Editing a nanobody against a DUF4325 domain-containing protein

The starting design was a 114-residue nanobody (VHH) set against a helix and neighbouring strands of a DUF4325 domain-containing protein from Pedobacter kyungheensis. The target sequence may cover just one domain. All structures and outcomes here were computed, and none was measured.

Target: MDMRFTITVSLQGPGEKKTTYGRFCIGDDKNIAMEIFSRLSGKPENDSGFALIMEFFEEVMGLPVPCGRLYCALGELKENIAFISKEIFRIANLENKDIAPLS

Starting nanobody: QVQLVESGGGLVQVGGSLRLSCVVSGSDFATKLVGWYRQAPGKRREMVADILYPGFTDYAGSVKGRFTISRDNAKKTSYLQMNNVKPEDTGVYYCRLLGPHEYWGQGTQVTVSS

Predicted structure:
Amino acid sequence: MDMRFTITVSLQGPGEKKTTYGRFCIGDDKNIAMEIFSRLSGKPENDSGFALIMEFFEEVMGLPVPCGRLYCALGELKENIAFISKEIFRIANLENKDIAPLS
Amino acid sequence: QVQLVESGGGLVQVGGSLRLSCVVSGSDFATKLVGWYRQAPGKRREMVADILYPGFTDYAGSVKGRFTISRDNAKKTSYLQMNNVKPEDTGVYYCRLLGPHEYWGQGTQVTVSS
């Protein structure tokens, strides 16, 4: 699976640098990636001192370009991760239907 | 209750321009994917353009360079600017709002005449 589009999971406390805990590679199909990110739950604005942040990136000329951001409650993050995981497996299965020899 | 209301459709001459609007109510807007789809008689509904954030868009090949999608989050509104229209652009144009749930508008008719 190509790594053109990614979704990251990060935590940021008040006055602190953002720390990234996870990164999901969601392929190179722009429309599929946009749809995956759009189905995630979260808010566009942070209304607390601590933030759980999910960010959507596109790799452009080798550099990650931020394309979207959600602020998530912990329960939303759990559901979002489960959804992304299911979508990654769905995409991988579709690509494996294009025949590849076993080595 | 979520509602999507399209407007701005009508008759336009080949090579002309038309601007469609989609106003969303009853839902947050800024984090959701807005799409424009169209359906000609006897054909399947097809994607025309999508926008997630300003400057982050995707287009069907048949409209790239002629149509421009945009959004105004303060007004919960998306626009589809249709330039240099062709007869094959004729159809009913639908607005789609995609988040955890999917919503569609009622559609607005666009007819391209020569």

Numbering runs sequentially along each chain, without an antibody scheme. In CDR1, T31 rested on target P44 and L70, and L33 on the target helix at M34 and E35. CDR2 reached the strands, with L52 on target F56, Y53 on target C67, and the nanobody's own F56 between helix and strands. The T57 backbone hydrogen-bonded to target K30. In CDR3, L98 lay against target E35 and R39, while R96 formed a salt bridge with E35. Like charges also sat close together: D50 near target E35, and R96 near target R39.

A script chose the edits, all on the nanobody. Each candidate was built on and compared with the parent sequence, meaning the best design so far.

F56→L, in CDR2, came out ahead in the prediction and was kept. The phenylalanine had touched target F5, K30, M34, F56, E58 and C67. Leucine held only the hydrophobic M34 and F56, while nanobody P100 settled against target R39. The contacts do not explain why this smaller footprint was preferred.

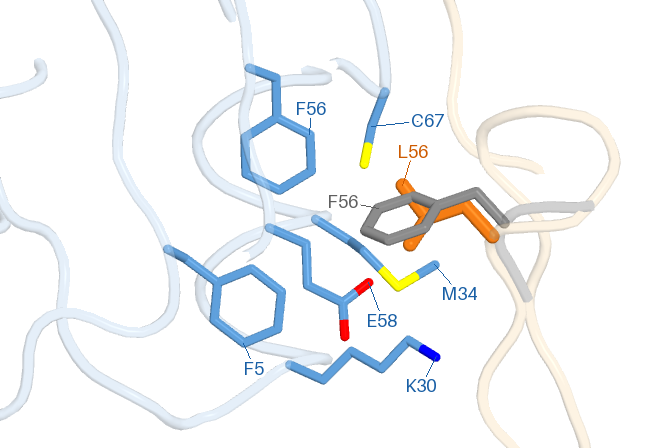
F56→L among target F5, K30, M34, F56, E58 and C67, with the old side chain gray, the new one orange and target residues blue. Dashes in these pictures mark polar contacts in a single prediction; a bond that most other predictions lack is treated as absent in the text.

Y53→F, also in CDR2, ranked better and joined the parent sequence. The tyrosine had by now been lying on target F37, C67 and G68. Phenylalanine kept these and added target F56, which nanobody L52 let go, and L56 reached target K30. This largely nonpolar patch probably suits a ring with no hydroxyl to satisfy.

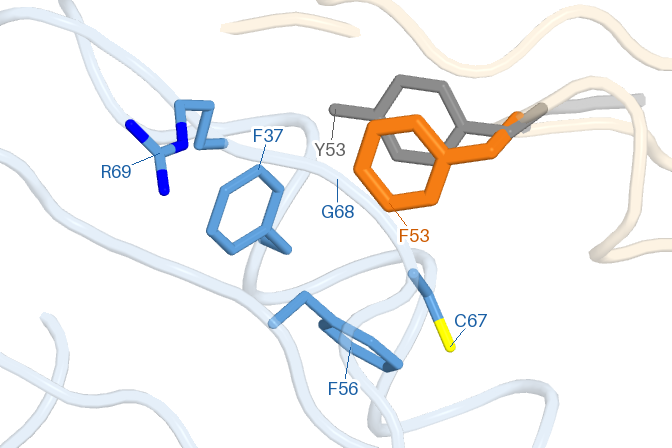
Y53→F with target F37, F56, C67, G68 and R69.

A30→S, in CDR1, was predicted to be harmless but no improvement, so it was not adopted. Alanine had rested on target P44, whereas serine only grazed it. That small loop contact seemed to matter little.

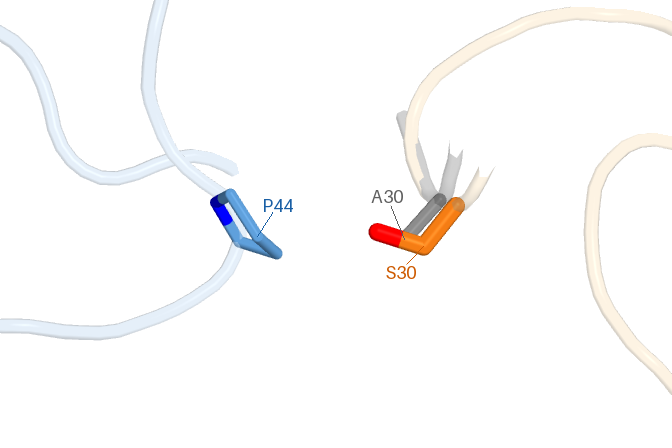
A30→S beside target P44.

With L33→N, in CDR1, computed binding went down sharply, and the edit was dropped. Leucine had covered target M34 and E35. The asparagine version could not be placed reliably, so its contacts are unknown. A polar amide is plausibly a poor substitute for leucine against methionine and the carbon stem of glutamate.

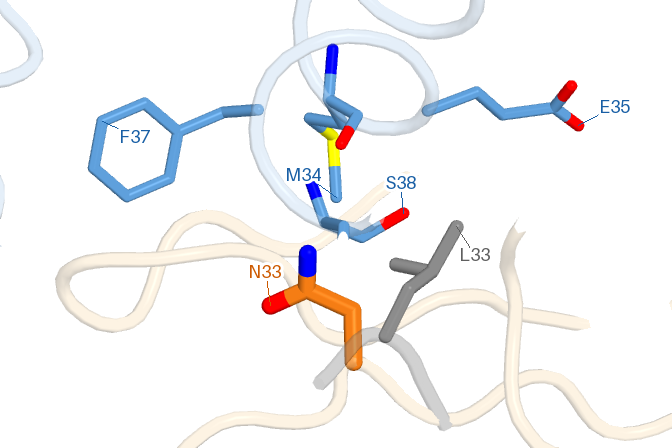
L33→N overlaid on the parent's pose, with target M34, E35, F37 and S38.

L98→Y, in CDR3, came out far behind in the prediction and was discarded. Tyrosine still lay against target E35 and R39, but the backbone hydrogen bond that L98 had been making to target S38 disappeared. Target K30 also traded nanobody L56 for D58, and R96 no longer sat close to target R39. The larger ring may have shifted CDR3 on the helix.

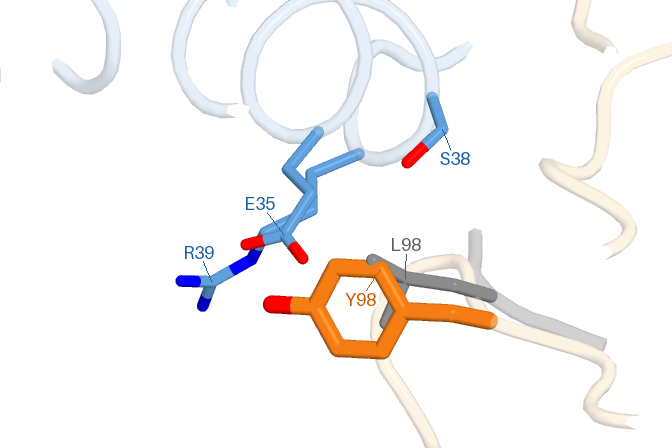
L98→Y with target E35, S38 and R39.

D28→Q/D58→N ranked about level, leaving the parent sequence unchanged. In CDR1, D28 had no steady partner, and glutamine merely brushed target G42, K43 and P44. In CDR2, D58 had skimmed target N31 and M34, while asparagine leaned on K30 and hydrogen-bonded to N31. However, nanobody D50 lost its own hydrogen bond to N31, T31 left target L70, and L33 left target M34. Gains and losses may have cancelled.

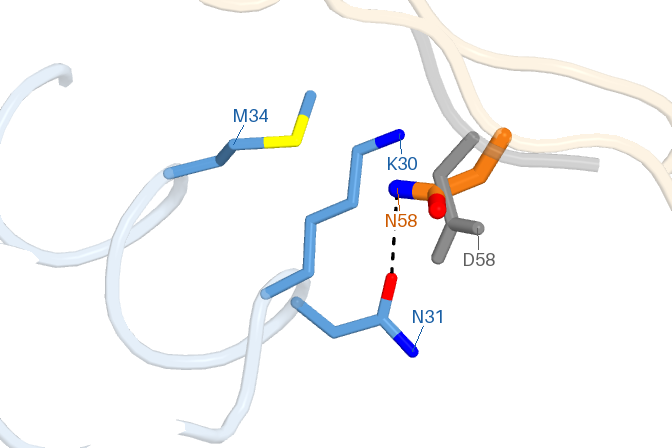
D58→N with target K30, N31 and M34.

L52→W, in CDR2, was expected to hurt badly and was rejected. Leucine had been nestled against target M34, F37 and S38, and tryptophan gave no trustworthy pose. Its double ring was probably too large for that spot on the helix.

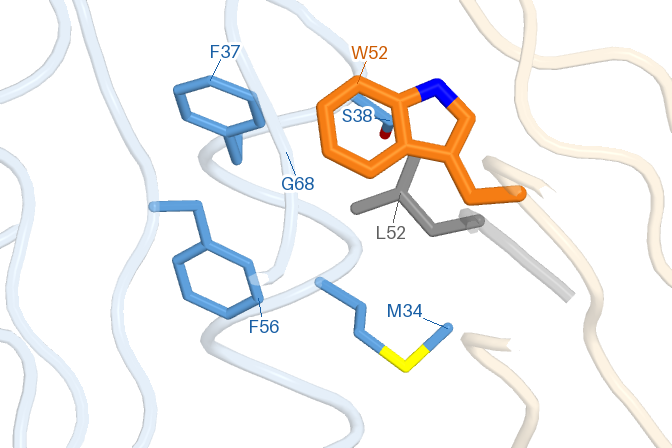
L52→W with target M34, F37, S38, F56 and G68.

L33→Y ranked far worse and was set aside. In place of leucine's contact with target M34 and E35, there was again no dependable arrangement to inspect. Tyrosine adds both bulk and a hydroxyl, and either could have been the trouble.

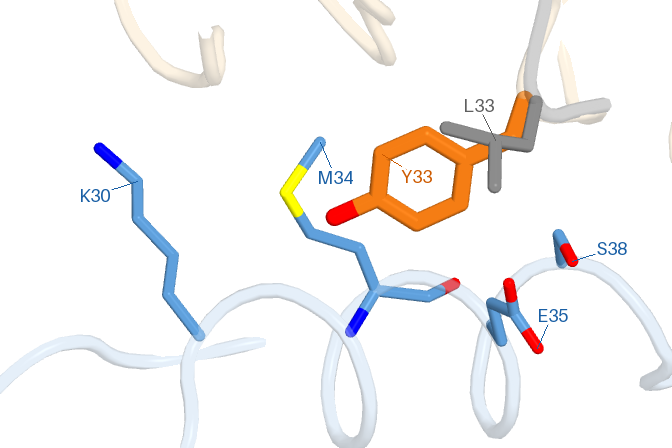
L33→Y overlaid on the parent's pose, with target K30, M34, E35 and S38.

L33→F was predicted to be very harmful, so leucine stayed. This candidate also lacked a reliable pose. Since phenylalanine is nonpolar, hydrophobicity alone was evidently not enough. Together, the replacements suggest that target M34 and E35 need something both greasy and leucine-shaped.

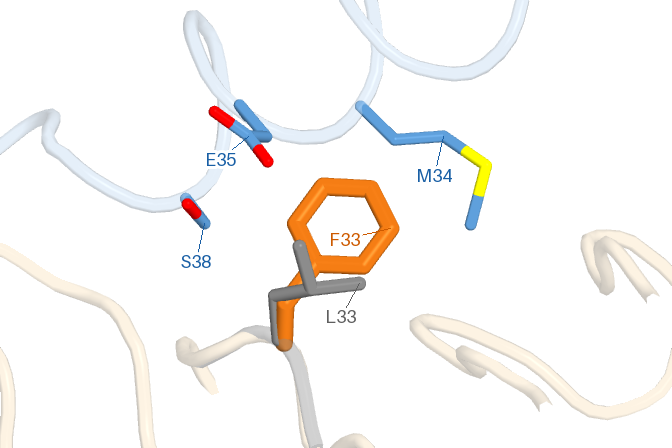
L33→F overlaid on the parent's pose, with target M34, E35 and S38.

I51→V, in CDR2, left computed binding essentially unchanged and was not carried forward. Both side chains only skirted target M34, so trimming one carbon presumably cost little.

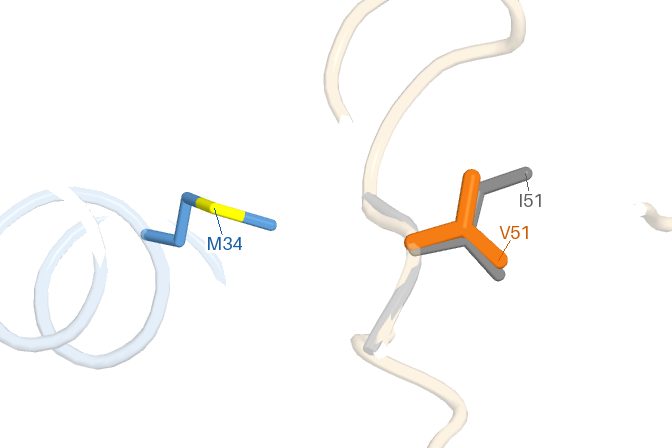
I51→V near target M34.

F53→Y/L98→I landed well behind in the prediction, and neither edit was kept. Tyrosine retained target F37, C67 and G68 but ceded target F56 to nanobody L52. Isoleucine preserved leucine's contacts, including the backbone bond to target S38. Elsewhere, E102 gained a salt bridge to target R39 and D58 replaced L56 on target K30, while A30 left target P44 and D50 lost its bond to target N31. Restoring tyrosine undid an earlier gain, but isoleucine may share the blame.

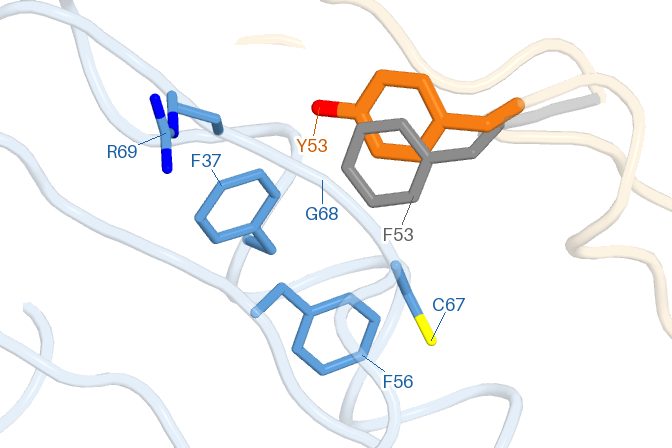
F53→Y with target F37, F56, C67, G68 and R69.

For A30→I/L56→W, computed binding fell steeply, and the pair was dropped. Isoleucine sat on target P44 as alanine had. Tryptophan extended leucine's coverage of target K30, M34, F56 and C67 to F5 and E58. Nanobody D58 took over bonding to target N31 from D50, and P100 touched target S41, but L33 lost both target M34 and E35. The added bulk may have levered L33 off the helix, though the two edits cannot be separated.

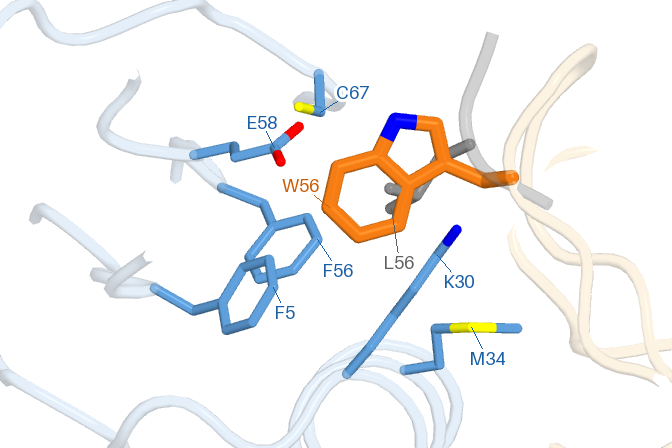
L56→W with target F5, K30, M34, F56, E58 and C67.

L56→Y/P100→R was expected to help and became the parent sequence. Tyrosine kept all of leucine's partners and also reached target E58, hydrogen-bonding to it. In CDR3, proline's contact with target R39 gave way to an arginine salt bridge with target E79. Unlike the original phenylalanine, Y56 could offer E58 a polar partner, though this candidate alone could not apportion the credit.

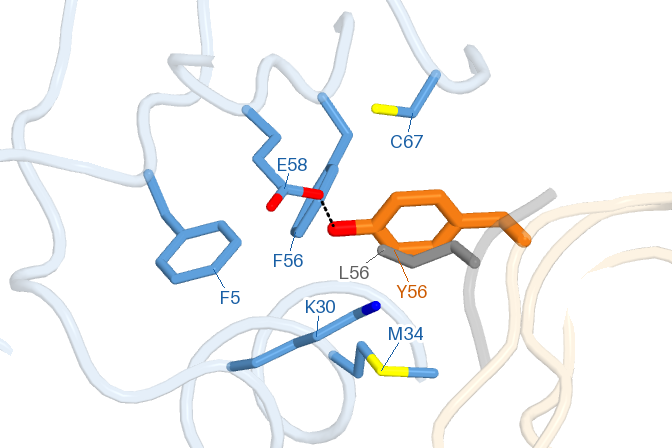
L56→Y with target F5, K30, M34, F56, E58 and C67.

R100→I made no appreciable difference to the prediction, so arginine remained. The salt bridge to target E79 vanished, and isoleucine only glanced off target R39 and S41. The bridge therefore looked dispensable. That points toward Y56 as the source of the previous gain, although removing proline could also have contributed.

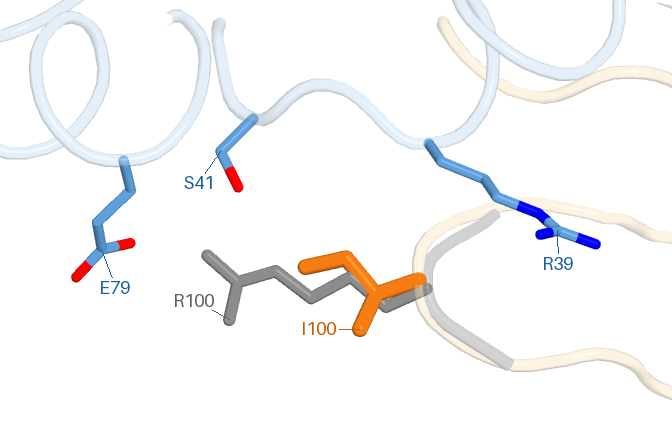
R100→I with target R39, S41 and E79.

F53→Y/L98→I, now on the newer parent sequence, ranked much worse and was rejected. Tyrosine hydrogen-bonded to the backbone of target C67 and stayed against that residue, but lost target F37, F56 and G68. Isoleucine kept target E35 and added R39, without the backbone bond to S38. Nanobody L33, Y37 and M47 found new partners on the helix, while A30, T31 and L52 each lost contact with a nonpolar target residue. The new hydrogen bonds apparently could not offset the lost packing.

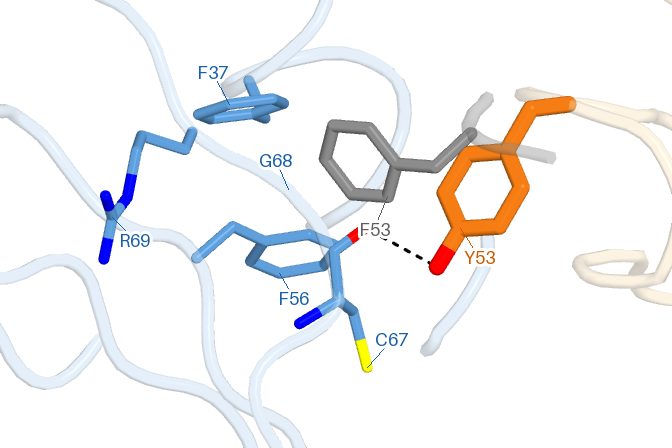
F53→Y with target F37, F56, C67, G68 and R69.

F53→Y/Y56→D was predicted to be strongly harmful and was not retained. Position 53 again yielded target F56 to nanobody L52, and A30 left target P44. Aspartate at 56 touched only target M34, losing the ring's broad coverage and its bond to E58. A short, negative side chain is probably ill-suited to a hydrophobic patch bordered by glutamate, but its effect was not isolated.

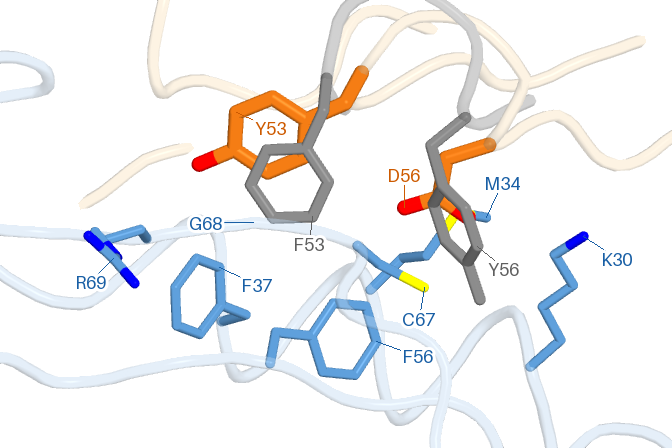
F53→Y/Y56→D with target K30, M34, F37, F56, C67, G68 and R69.

The best design overall came from the L56→Y/P100→R candidate and differed from the start by Y53→F/F56→Y/P100→R. It ranked far better than the starting design, and its interface was predicted with confidence.

Final nanobody: QVQLVESGGGLVQVGGSLRLSCVVSGSDFATKLVGWYRQAPGKRREMVADILFPGYTDYAGSVKGRFTISRDNAKKTSYLQMNNVKPEDTGVYYCRLLGRHEYWGQGTQVTVSS

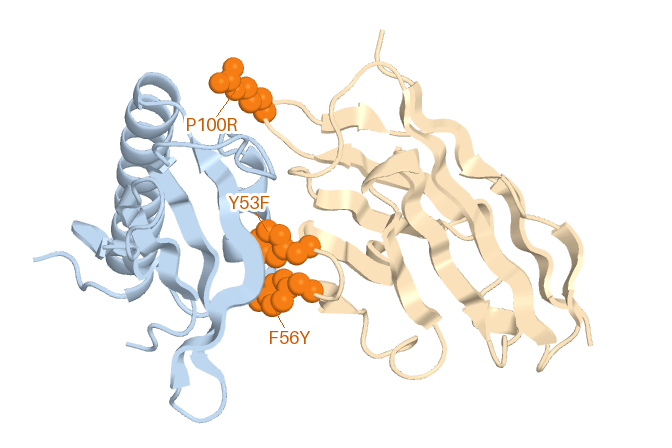
The final complex, with the target pale blue, the nanobody pale orange and the side chains that differ from the start as orange spheres.

For this target, the predictions favor leucines along the helix: nanobody L33 on target M34 and E35, L52 on M34, F37 and S38, and L98 on E35 with its backbone bonded to S38. Toward the strands, they favor phenylalanine at 53, covering target F37, F56, C67 and G68, and tyrosine at 56, combining hydrophobic contact with a hydrogen bond to target E58. The R96 salt bridge to target E35 and the T57 backbone bond to target K30 persisted, though neither position was edited. Nanobody positions 30, 51 and 100 tolerated serine, valine and isoleucine respectively.

The predictions argue against aromatic rings in place of those leucines, asparagine at 33 and tyrosine at 53. Tryptophan or aspartate at 56 and isoleucine at 30 or 98 are also suspect, but appeared only alongside other edits. Fit over the target's nonpolar surface seemed to count for more than extra bulk or another salt bridge.